Antibody mutations at the surface of a DUF465 protein

The starting design was an antibody Fv of 225 residues, modelled against two helices and the connecting loop of a DUF465 domain-containing protein from Marinicella. Every structure and effect described here was computed, and none has been confirmed by experiment.

Target sequence: MRLSQSEIVQKIAELENEHHELNEVIEVLINLDNIDELKIKRMKKQKLLIKDMLICFENMLIPDIDA

Starting design: VH: DVQLQESGPGLVKPSQSLSLTCTVTGYSITSLASWNWIRQFPGNELEWMGYIDFDGDTSYNPSLKSRISITRDTSKNQFFLQLNPVTTEDTATYYCARLKLSKNILDYWGQGTLVTVSA VL: DIKMTQSPSLMSASPGEKVTMTCSASSSVNYVYWYQQKPRSSPKPWIYLTSNLASGVPARFSGSGSGTSYSLTISSMEAEDAATYYCQQYKGGRLTFGAGTKLEIK

Residues are numbered sequentially along each chain. Heavy L32, L101 and S102 lay against target L22, E24 and V25 on one helix. On the other, heavy F54 covered target M43, while heavy D53, D55 and D57 paired with target K39, and D55 also with target R42. Light N30, Y31 and Y90 met the target loop around N31, L32 and D33. Each candidate was built on the best design so far, the baseline.

1. Following heavy L32E and D57E with light N30D and Y33T, the complex was predicted to be less stable. No reliable pose emerged, so only the old contacts can guide us. Heavy L32 had rested on target L22 and V25, and light N30 had hydrogen-bonded to target D33. Putting carboxylates beside a nonpolar patch and another acid may have been costly.

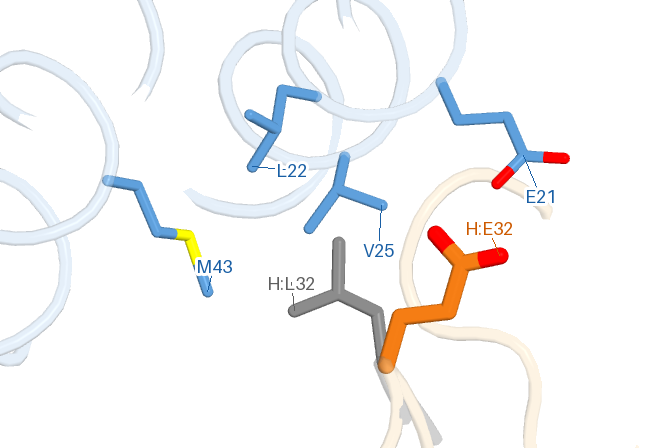
Heavy L32E laid onto the baseline pose near target E21, L22, V25 and M43, with the old side chain gray, the new one orange and target residues blue. Here and below, any dashes link polar atoms that lie close in one sampled model; some don't hold up in repeat predictions, and the text doesn't count them.

2. With heavy D55Q and S102I and light N30V and Y90S introduced, predicted affinity fell. The new arrangement was uncertain, but glutamine lacks the charge that had paired heavy D55 with target K39 and R42. Valine could not repeat the side-chain hydrogen bonding of light N30, and serine offered target L32 far less surface than tyrosine.

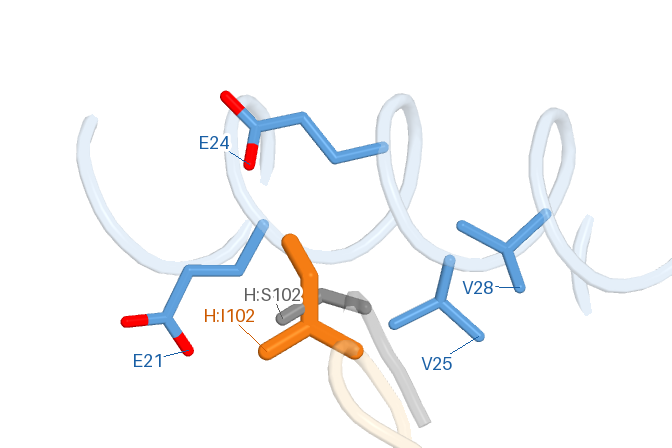
Heavy S102I beside target E21, E24, V25 and V28.

3. For heavy S102H with light N30M and Y90A, affinity was estimated to be lower than the baseline's, again without a dependable pose. Both light mutations removed groups that had held the target loop, an amide at N31 and D33 and a ring at L32, which plausibly contributed.

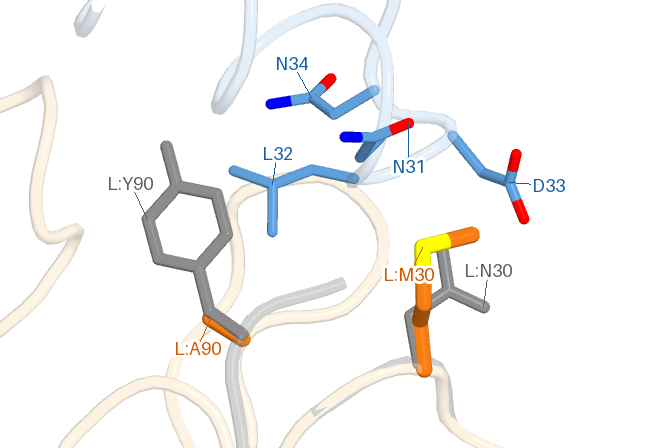
Light N30M and Y90A laid onto the baseline pose near target N31, L32, D33 and N34.

4. With heavy L32S and N104M and light G92T in place, predicted binding fell. The candidate could not be placed with confidence. Heavy N104 and light G92 had only grazed the target, so the most evident sacrifice was the leucine covering target L22 and V25.

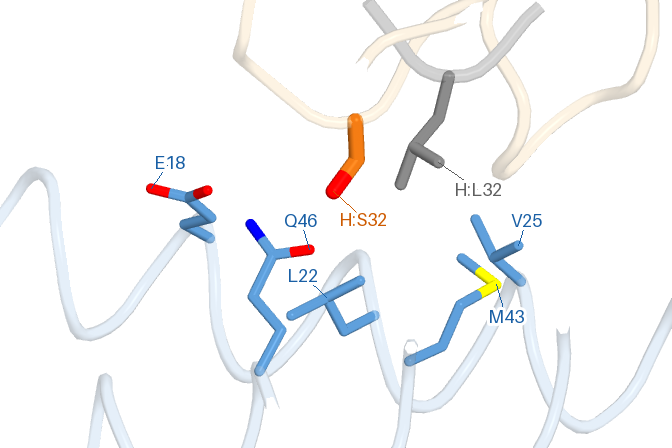
Heavy L32S among target E18, L22, V25, M43 and Q46.

5. With heavy D55Q and S102L in place, the target was predicted to be engaged worse than by the baseline. The pose was unresolved. Leucine might seem suited to target V25, but it could have crowded the site the small serine had occupied, and the charge facing target K39 and R42 vanished at the same time.

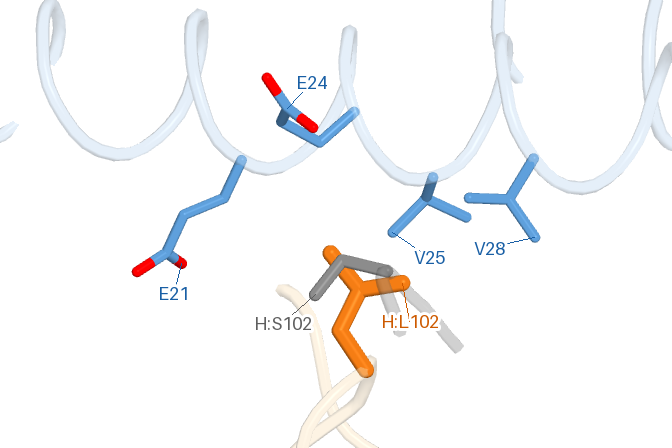
Heavy S102L beside target E21, E24, V25 and V28.

6. Following light Y31Q and G92L, the modelled complex was less stable, and its geometry uncertain. The tyrosine had lain against target N31 and L32, and the glycine had brushed target N34. Glycine permits close approaches and backbone shapes that leucine resists, which may have mattered here.

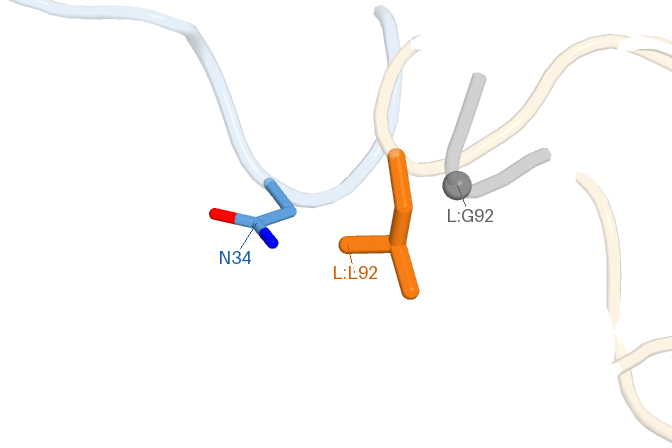
Light G92L next to target N34.

7. With heavy D53Q and N104D and light G93F introduced, computed affinity dropped, and no trustworthy pose was found. The mutations removed a salt bridge partner for target K39, put a charge near nonpolar target V28 and L32, and added a bulky ring near target N34. Any of these could have been responsible.

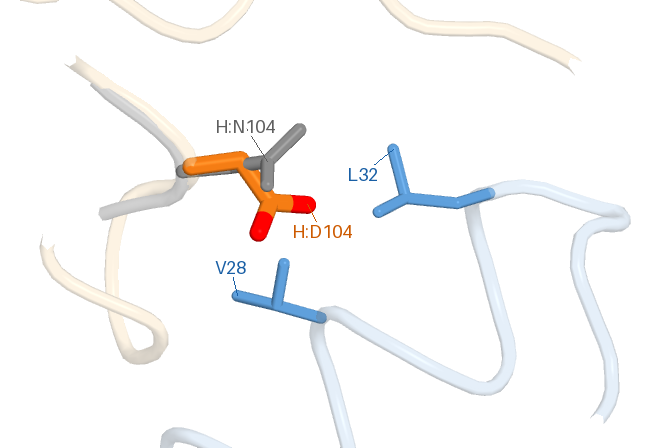
Heavy N104D laid onto the baseline pose near target V28 and L32.

8. The variant carrying heavy L101M and S102E with light G93S had a lower estimated affinity than the baseline. Its contacts could not be established. Heavy L101 had touched target V25, and heavy S102 both E24 and V25, so repulsion between the new glutamate and target E24 is one possible reason.

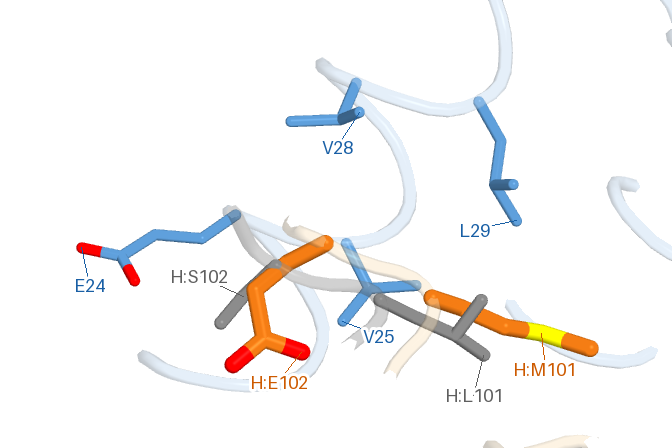
Heavy S102E and L101M near target E24, V25, V28 and L29.

9. With light N30H and Y31N in place, binding was predicted to weaken. Without a firm pose, we can say only that the pair altered the hydrogen bonding to target N31 and D33 and removed the ring that had covered target L32.

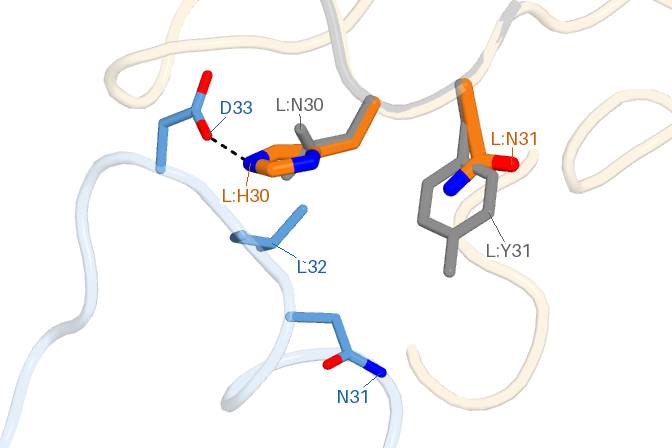
Light N30H and Y31N beside target N31, L32 and D33.

10. With heavy D53W and light N30R, Y31K and G93S in place, the target was predicted to be engaged better than by the baseline. Heavy W53 traded a salt bridge to target K39 for packing against K39 and M43, whose long side chains suit a broad ring. Light R30 lay along target D33, forming a salt bridge and a backbone hydrogen bond. Light K31 and S93 made no lasting contact, so the tryptophan and arginine seem the likelier contributors. This candidate became the baseline.

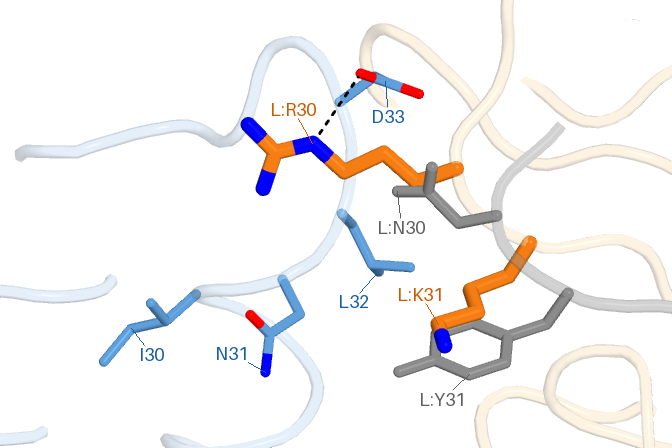
Light N30R and Y31K beside target I30, N31, L32 and D33.

11. Following heavy D55E and K103P with light R30K, the complex was predicted to be more stable. Heavy D55 had been pairing with target K39, whereas the longer glutamate lay against target R42 and formed its salt bridge there. Heavy P103 just reached target V28 and may have stiffened its own loop. Light K30 gave up the salt bridge but rested on target L32 and D33, and light K31 now met target L32. Heavy D57 lost its packing with target K39, and light L49 with target V28. This mixed exchange does not clearly explain the gain, but all three mutations were carried forward.

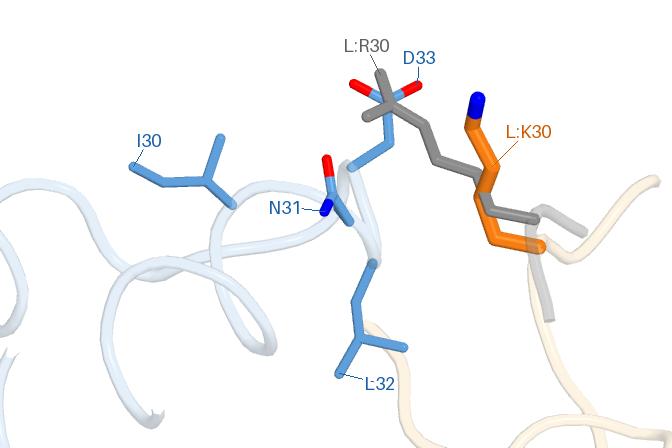
Light R30K beside target I30, N31, L32 and D33.

12. With heavy L32V, E55D and L101F introduced, predicted affinity fell sharply, leaving no credible pose. Two mutations shortened side chains, one that had reached target E21 and L22 and one that had reached target R42. The third enlarged the residue on target V25. Each kept its chemical class, which suggests that length and shape mattered somewhere in the set.

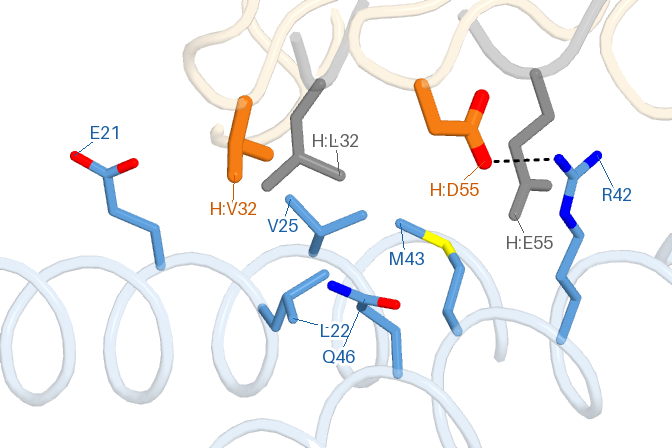
Heavy L32V and E55D with target E21, L22, V25, R42, M43 and Q46.

13. For heavy W53D with S102D, the estimated affinity was far below the baseline's. Heavy D53 regained its salt bridge to target K39 in place of the ring's packing, and heavy E55 also paired with K39 while losing its packing on R42. Heavy D102 touched target V25 and V28 but brought its charge close to target E24. That repulsion, the missing ring or both probably outweighed the added salt bridges.

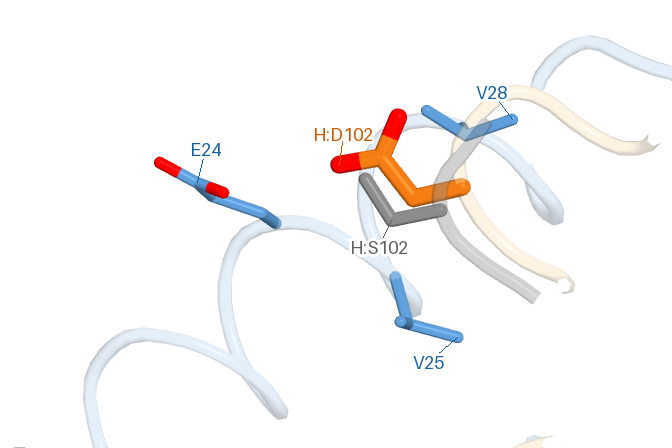
Heavy S102D beside target E24, V25 and V28.

14. With heavy S102G and light S93N in place, predicted binding rose. The serine at light 93 had only skimmed the target. Asparagine, which can donate and accept hydrogen bonds, bonded to target D36 and K39, and its backbone bonded to that of target N34. Heavy G102 gave up the packing on target E24 and V25, perhaps letting the antibody settle differently. Heavy W53 reached target I35, and new hydrogen bonds joined heavy N104 to target N34 and light K30 to the backbone of target N31. Although heavy N104 and light K91 each lost some packing, this became the baseline.

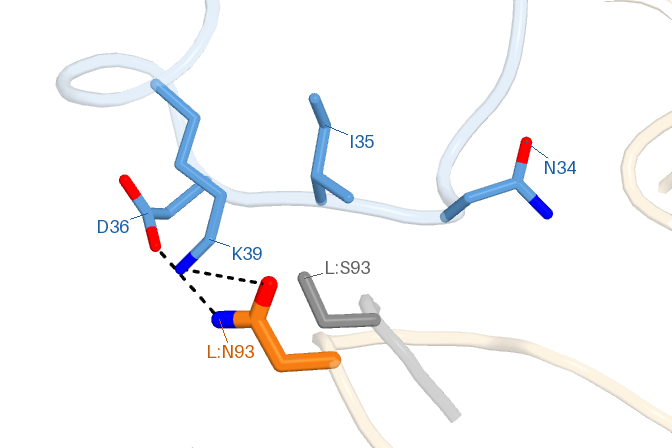
Light S93N among target N34, I35, D36 and K39.

15. With heavy S59N and G102S and light N93G in place, modelled engagement of the target was worse than the baseline's. Heavy 59 had no stable contact in either form. Heavy S102 recovered its packing on target E24 and V25, but light G93 lost the asparagine's hydrogen bonds. The contacts just gained by heavy W53, heavy N104 and light K30 also disappeared. This supports the previous pair of mutations without separating their effects.

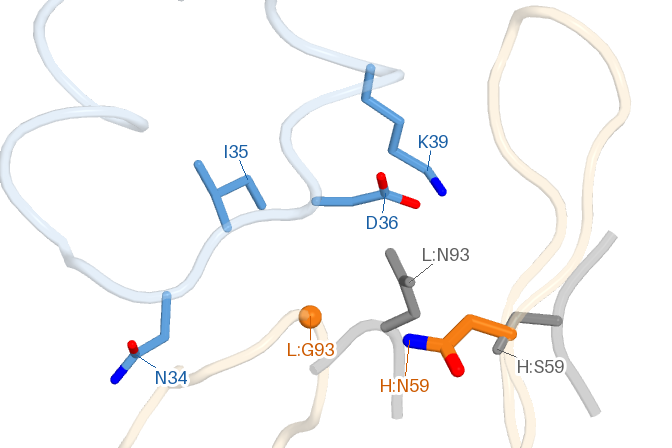
Light N93G and heavy S59N, shown with target N34, I35, D36 and K39.

The best design overall was candidate 14, predicted to bind far better than the start, with moderate confidence in its interface. It carried heavy D53W, D55E, S102G and K103P and light N30K, Y31K and G93N.

Final design: VH: DVQLQESGPGLVKPSQSLSLTCTVTGYSITSLASWNWIRQFPGNELEWMGYIWFEGDTSYNPSLKSRISITRDTSKNQFFLQLNPVTTEDTATYYCARLKLGPNILDYWGQGTLVTVSA VL: DIKMTQSPSLMSASPGEKVTMTCSASSSVKKVYWYQQKPRSSPKPWIYLTSNLASGVPARFSGSGSGTSYSLTISSMEAEDAATYYCQQYKGNRLTFGAGTKLEIK

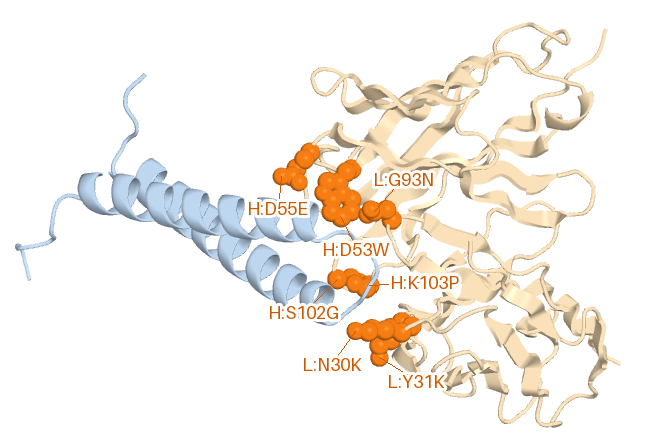
The whole final complex, with the target pale blue, the binder pale orange and side chains that differ from the start as orange spheres.

So what does this target want? Mutations always came in groups, so the preferences at single positions remain inferences. On the helices, the predictions favor leucines at heavy 32 and 101 against target E21, L22 and V25, and aromatic rings at heavy 53 and 54 against target I35, K39 and M43. They favor acids at heavy 55 and 57 facing target R42 and K39, with glutamate's extra reach at 55.

Along the target loop, they favor long basic side chains at light 30, 31 and 91 around L32 and D33. Light Y90, G92 and N93 supply backbone hydrogen bonds to target N34, with the asparagine also reaching target D36 and K39, and heavy N104 adds another bond to N34. Heavy 102 appears best kept small. The predictions argue against bulk there or at light 92, against shrinking heavy L32 or light Y90, and against placing acids beside target E24 or D33.